The target was the regulator of CtrA degradation, RcdA, from Sphingomonadaceae.

Target sequence: MAEGAKELKLTTRLIDALYTEAMLLADEARAYFDERGAQDRETLAPAMQVAFSCEALKATTRLMQVLAWLLNRRATEVGELTADAPSGTLGEAPESDADLVATLPPVAREMIEATIDLYERARRIDRGIGPQVPPDSPAHGLFHRLERSFRAGEPQQP

Starting minibinder sequence: DDDDEFLELAERLIAMSKKSQKVLPELVKRFEKIEDDDDDDEDEIEEIINKLLSGQAAQFDMFDEVFKLLKK

Computed backbone of the complex, before any changes:
């Protein structure tokens, strides 16, 4: 009884950590690709502009799958839904060539690589392999503060 | 505030992701054919890029829906 409750609570904390990371990354991707990313893309040769745009769409497509997976798991675990959360609810995501991604502008590369890492961490949890690299708790506290303040140009003040 | 809002948004995210995954290889194949033909069709390359960017913009609208749900 006590061990089952501890494991469920730990899994809920891992899911909440992934939520935080996914939301931050989604918001940063929007800010980058909507504005600065266009400038970075336009400096590239046409073939590389296509590669940039493909990898950008792949990255946000990965985020969509992770976010959907997180919403489904949160509804199941928080709302006391069926005990059998369906394994394999994490959908397929596009793959990337690491060598190609490494040639993209630095901010785009970092964001794309972060979406790959996030998706793979979600996949390990979904497949039941378990987390082998736990989230960094001090970094998560910092990300919460950055999330509230990192949109200084947006009118979020009362 | 039912769990249905979470599940409905999850279904919409999955549907849009599958659409993107279907379109991505089609656009890549179009681009590869342009490079093979020695035909510098800048207008078609730009069209491919614009379709990729438009797909991503629609995904960003969905991210806004997730933000709204989680801010409640």
């Amino acid at each position: 009884m006590a061990e089952g409750a501890k494991e469920l609570k730990l899994t809920t904390r891992l899911i909440d950590a992934l939520y935080t990371e996914a939301m931050l990354l989604a918001d940063e991707a929007r800010a980058y690709f909507d504005e600065r990313g266009a400038q970075d893309r336009e400096t590239l040769a046409p073939a590389m502009q296509v590669a940039f745009s493909c990898e950008a769409l792949k990255a946000t497509t990965r985020l969509m799958q992770v976010l959907a997976w997180l919403l489904n798991r949160r509804a199941t675990e928080v709302g006391e839904l069926t005990a059998d959360a369906p394994s394999g609810t994490l959908g397929e995501a596009p793959e990337s060539d690491a060598d190609l991604v490494a040639t993209l502008p630095p901010v785009a590369r970092e964001m794309i690589e972060a979406t790959i890492d996030l998706y793979e961490r979600a996949r390990r949890i979904d497949r039941g392999i378990g987390p082998q690299v736990p989230p960094d708790s001090p970094a998560h506290g910092l990300f919460h503060r950055l999330e509230r303040s990192f949109r200084a140009g947006e009118p979020q003040q009362p | 505030d039912d769990d249905d809002e979470f599940l409905e948004l999850a279904e919409r995210l999955i549907a849009m992701s599958k659409k993107s995954q279907k379109v991505l290889p089609e656009l890549v194949k179009r681009f590869e054919k342009i490079e093979d033909d020695d035909d510098d069709d800048e207008d078609e390359i730009e069209e491919i890029i614009n379709k990729l960017l438009s797909g991503q913009a629609a995904q960003f609208d969905m991210f806004d829906e997730v933000f709204k749900l989680l801010k409640k």

All structures and binding effects described here were computed rather than measured, so however plausible, they remain predictions.

## Design 1: A10M

A10M, in the binder's first helix, was predicted to bind far worse than the starting baseline. Alanine had nestled against target A68 and L71, whereas the methionine variant could not be placed on the target with confidence. The helices probably approached too closely here to admit a long side chain.

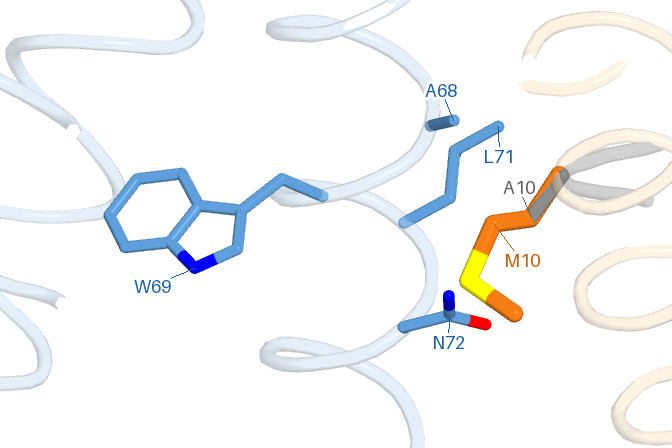
A10M laid onto the baseline pose near target A68, L71 and N72, with the old side chain gray, the new one orange and target residues blue. Throughout, dashed lines are the polar contacts of just the one model drawn; only those that persist from model to model count as bonds in the text.

## Design 2: F63I

F63I, in the second helix, was predicted to strengthen binding and became the baseline. Phenylalanine had touched target A26, T60, L63, M64 and L67, while isoleucine kept only M64 and L67. Nearby hydrogen bonds also shifted, with binder S20 gaining one to target T61 and binder Q56 replacing Q59 as the partner of target T60. Isoleucine may have let the helices settle more comfortably while still covering the hydrophobic patch.

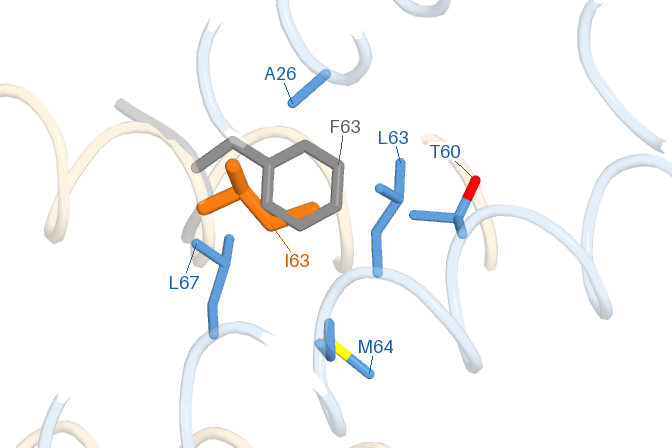
F63I beside target A26, T60, L63, M64 and L67.

## Design 3: S17A

With S17A in the first helix, the design was predicted to bind better, and the edit was carried forward. Alanine still rested against target Q65 but gave up serine's hydrogen bond to it, and binder S20 lost its bond to target T61. These losses do not explain the gain. Alanine's stronger helix preference, or the lower cost of burying it, may have outweighed them.

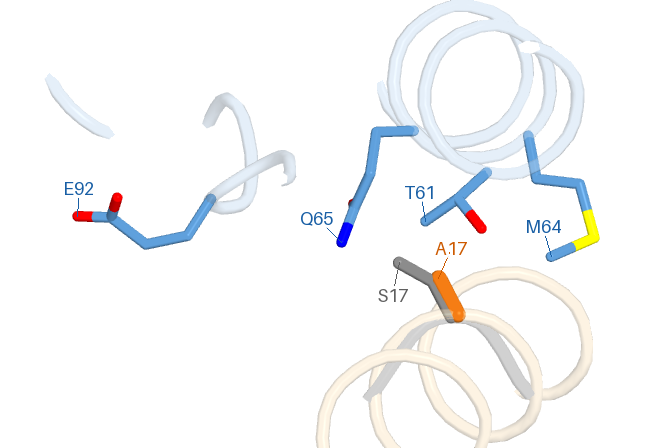
S17A near target T61, M64, Q65 and E92.

## Design 4: L52E

The second-helix edit L52E was predicted to be neutral, so the baseline stood. Glutamate retained leucine's contacts with target S53 and C54, reached L57 and formed a hydrogen bond to the C54 backbone. Elsewhere, binder Q21 lost its bond to the backbone of target E92. The new interactions may only have repaid the cost of bringing a charge into the interface.

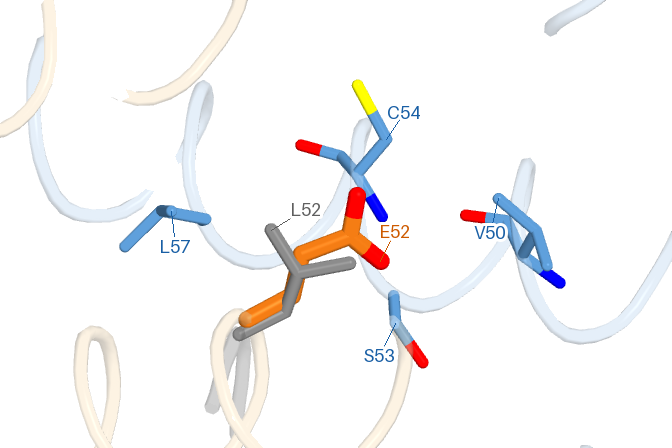
L52E among target V50, S53, C54 and L57.

## Design 5: F31L

F31L was predicted to weaken binding sharply and was discarded. From the first helix, phenylalanine had spanned target A47 and V50, but leucine reached only V50. More distant contacts, from binder D3 to target A75 and binder Q21 to target E92, also disappeared. The broad ring probably helped seat this end of the binder.

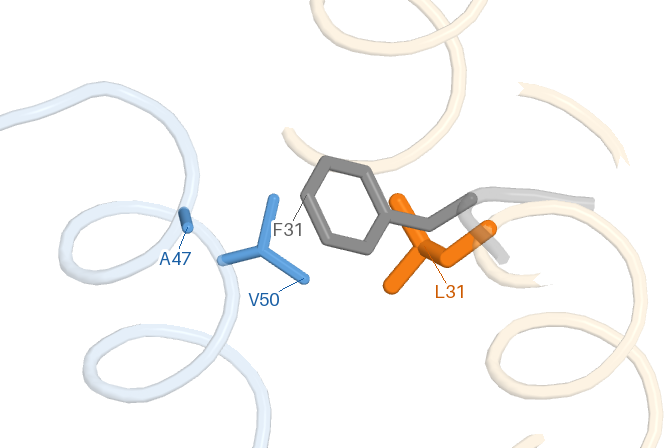
F31L facing target A47 and V50.

## Design 6: F60E

F60E, in the second helix, was predicted to be strongly deleterious and was not kept. The ring had lain against target A29, R30, F33 and T60, and with glutamate no reliable binding arrangement emerged. Although an acid could in principle pair with R30, the site appeared to need a large nonpolar surface, such as a ring alongside target F33.

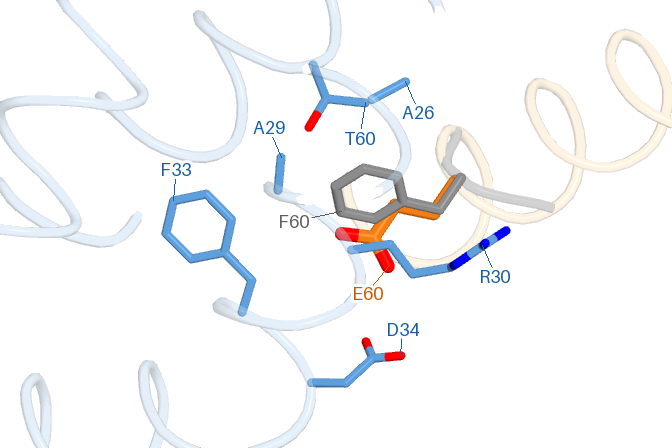
F60E near target A29, R30, F33 and T60.

## Design 7: Q56T

The design carrying Q56T was predicted to bind worse, leaving the baseline unchanged. This second-helix glutamine had touched target F33, A56, L57 and T60, with hydrogen bonds to T60 and the A56 backbone. Threonine kept the A56 contact and bonded to the L57 backbone instead. It seemed too short to combine packing and hydrogen bonding as glutamine had, even though binder Q59 took over the bond to target T60.

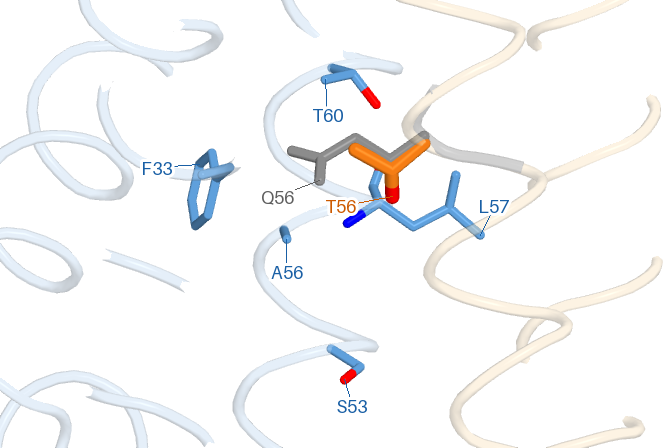
Q56T beside target F33, A56, L57 and T60.

## Design 8: I49T and Q59M

Together, the second-helix edits I49T and Q59M were predicted to leave binding about the same, and neither was adopted. Isoleucine had pressed against target Q49 and V50, which threonine only grazed. Methionine exchanged glutamine's hydrogen bond to target T61 for packing across L57, T60, T61 and M64. A loss at one site may have offset a gain at the other, or both edits may have mattered little.

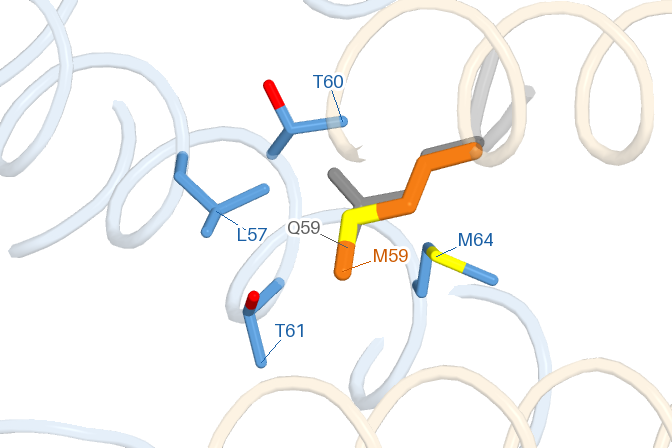
Q59M among target L57, T60, T61 and M64.

## Design 9: D64P

D64P was predicted to weaken binding and was set aside. The aspartate had formed a salt bridge with target R30 in the starting design, but only brushed it in the baseline. Proline made closer contact with R30, while binder M16 lost target M64 and binder I63 lost target L67. Lacking a backbone amide hydrogen, proline probably distorted the second helix and disturbed this central packing.

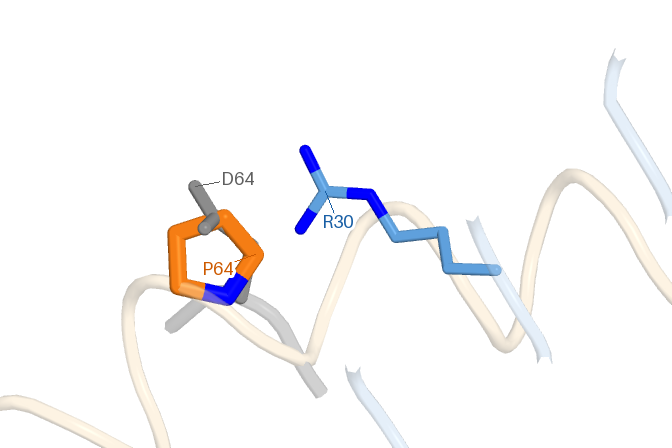
D64P next to target R30.

## Design 10: F6Q and Q59A

The combination of F6Q and Q59A was predicted to be beneficial and formed the new baseline. Early in the first helix, glutamine kept phenylalanine's contact with target L71 but let go of R74 and A75. In the second helix, alanine stayed against target T60 and M64 without the former hydrogen bond to T61. Binder L24 also gained contact with target L57 and P94. The binder may have seated itself better, but neither edit was tested alone, so neither could be given the credit.

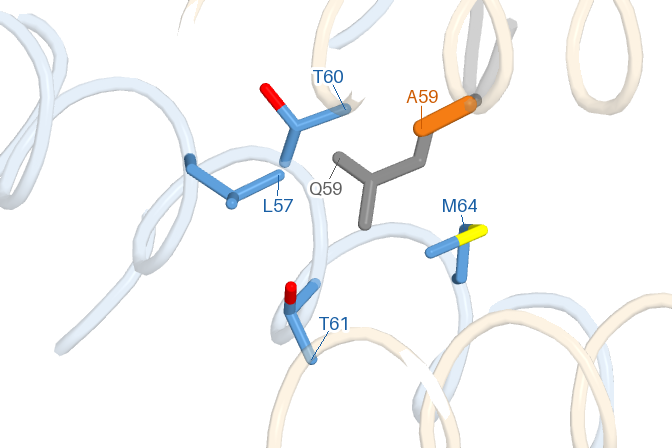
Q59A facing target L57, T60, T61 and M64.

## Design 11: E42L

E42L, near the start of the second helix, was predicted to bind much worse and was dropped. Glutamate had made no lasting contact with the target, whereas leucine lay against target P46 and V50. The added contact did not account for the result. Glutamate may have contributed indirectly, since negative charge often stabilizes the beginning of a helix.

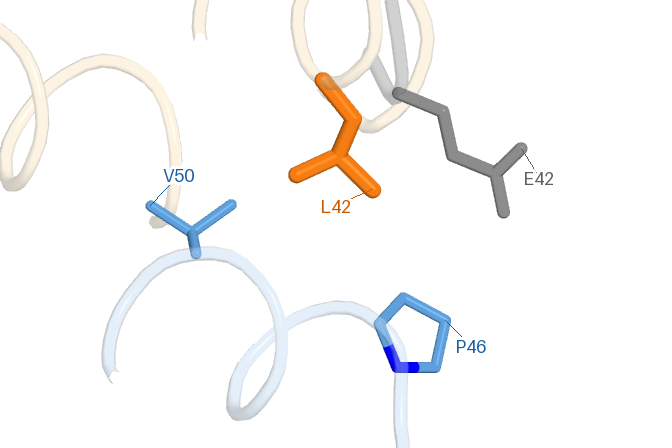
E42L near target P46 and V50, with the baseline binder laid onto the new pose.

## Design 12: I63V

Shortening the second-helix isoleucine with I63V was predicted to be highly deleterious, so I63 stayed. Valine still touched target L67 but no longer reached M64. Taken with the earlier F63I result, this suggested a narrow preference for size and shape, with phenylalanine somewhat bulky and valine too small to fill the space.

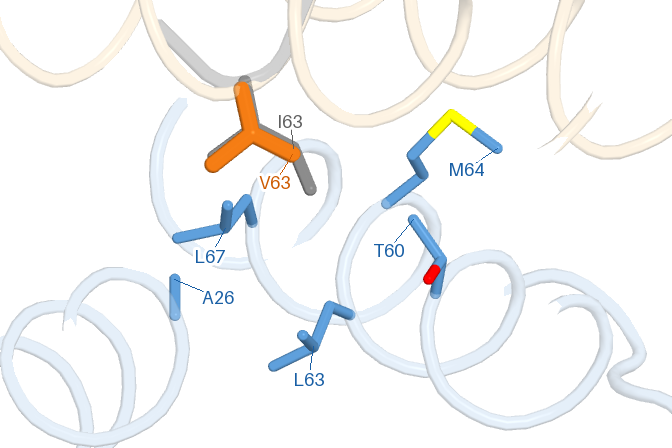
I63V beside target T60, L63, M64 and L67.

## Design 13: L24M

L24M, in the first helix, was predicted to have little effect on binding, and the baseline was retained. Methionine covered the same target residues as leucine: C54, L57, K58 and the loop residue P94. Binder Q21 also gained contact with target T61. The site seemed indifferent to whether the side chain was branched.

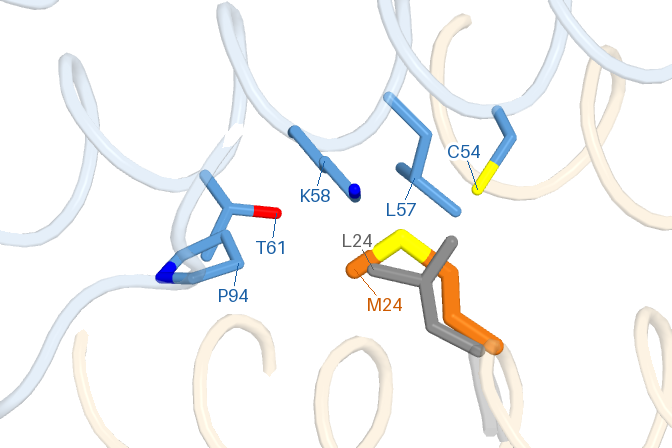
L24M among target C54, L57, K58 and P94.

## Design 14: L24E

At the same position, L24E was predicted to bind about as well as the baseline and did not replace it. Glutamate kept leucine's contacts with target C54 and L57, but lost P94 and, despite its opposite charge, K58. Tolerance of both methionine and glutamate suggested a partly exposed site where a carbon stem supplied enough packing.

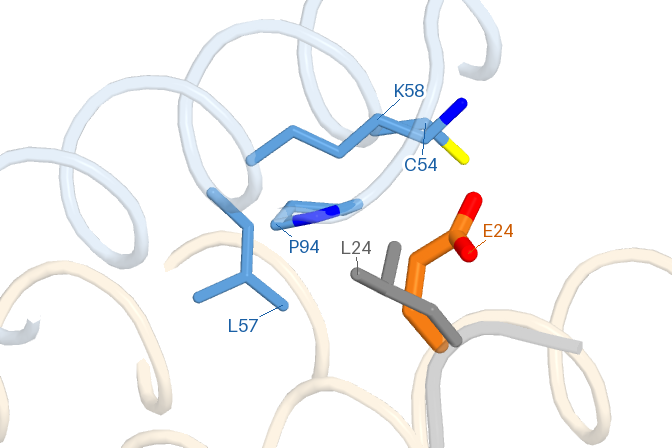
L24E near target C54, L57, K58 and P94.

## Design 15: I49V and F60L

Pairing I49V with F60L in the second helix was predicted to weaken binding greatly, and both edits were discarded. Valine preserved isoleucine's contacts with target Q49 and V50. Leucine kept target R30 and T60, adding a hydrogen bond from its backbone to R30, but lost the ring's contacts with A29 and F33. This, along with the F60E result, made loss of the ring the likelier cause, although a contribution from I49V could not be excluded.

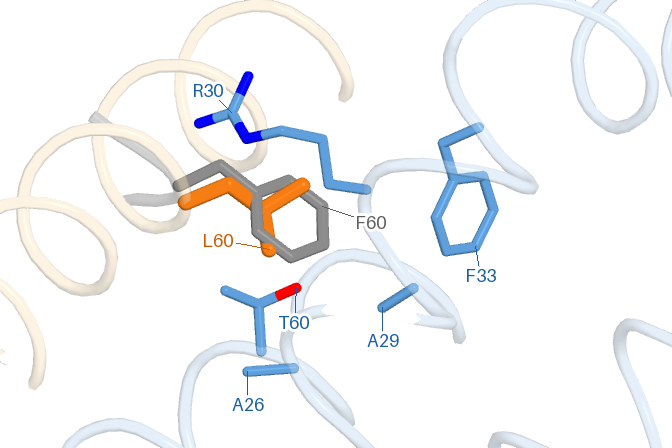
F60L beside target A29, R30, F33 and T60.

## Design 16: F67R

F67R, late in the second helix, was predicted to be neutral and was not carried forward. Phenylalanine had rested on target M23, A26 and D27. Arginine kept M23, lost A26 and formed a salt bridge with D27. Such pairs often add little near solvent, where both charges are already well hydrated.

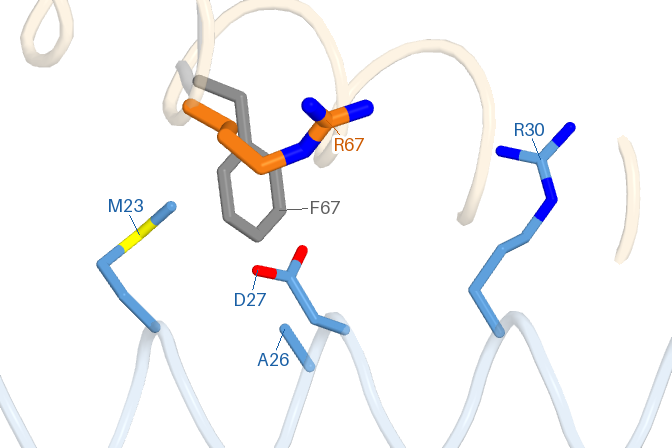
F67R near target M23, A26 and D27.

## Design 17: F67A

Removing the same ring with F67A was predicted to make little difference to binding, so the baseline again stood. Alanine gave up phenylalanine's packing and only skimmed target Y19 and M23, while neighboring binder V66 also lost M23. Since both arginine and alanine were tolerated, the ring probably contributed little despite its contacts.

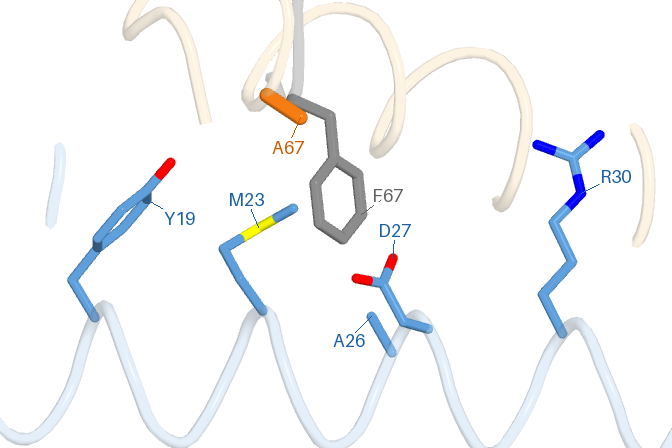
F67A facing target Y19, M23, A26 and D27.

## Design 18: L13F

The first-helix edit L13F was predicted to bind far worse and was not adopted. Phenylalanine kept leucine's contacts with target M64, L67 and A68 and added L71, so lost contacts could not explain the outcome. As with A10M one turn away, extra bulk probably crowded a closely fitted part of the interface.

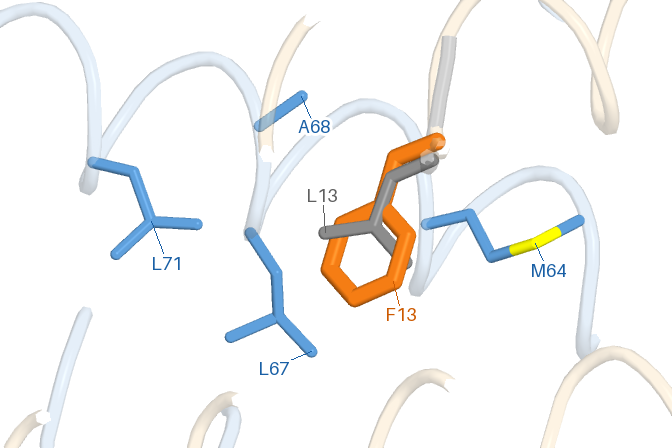
L13F among target M64, L67, A68 and L71.

## The resulting binder

Design 10 was the best overall. It carried F6Q, S17A, Q59A and F63I, had a confidently modelled interface, and was predicted to bind far better than the starting design.

Final sequence: DDDDEQLELAERLIAMAKKSQKVLPELVKRFEKIEDDDDDDEDEIEEIINKLLSGQAAAFDMIDEVFKLLKK

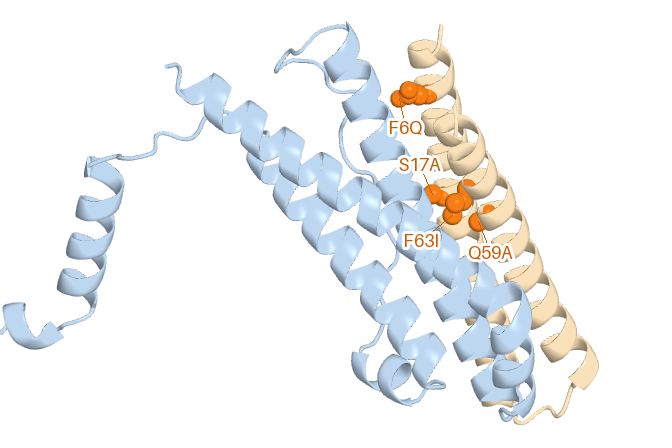
The final complex, with the target pale blue, the binder pale orange and the side chains that differ from the start shown as orange spheres.

## What this target wants

The predictions favored closely sized nonpolar side chains along the target surface formed by M64, L67, A68 and L71. On the binder, this meant a small alanine at position 10, leucine at 13 and isoleucine at 63. Alanine was also preferred to serine at 17, opposite target Q65, while the benefit of Q6 and A59 was seen only as a pair.

Beyond that patch, the predictions favored binder F31 over target A47 and V50, and binder F60 against target A29, R30 and F33. Between them, binder Q56 supplied a long polar side chain able to bond to target T60 and the A56 backbone. Binder positions 24, 52 and 67 were more forgiving and accepted charged residues, though without predicted gain.

The predictions argued against extra bulk at binder positions 10 and 13, shortening Q56 or I63, losing the rings at 31 and 60, proline at 64 and leucine in place of E42. Overall, they favored side chains that fitted the available space over those that simply touched more of the target.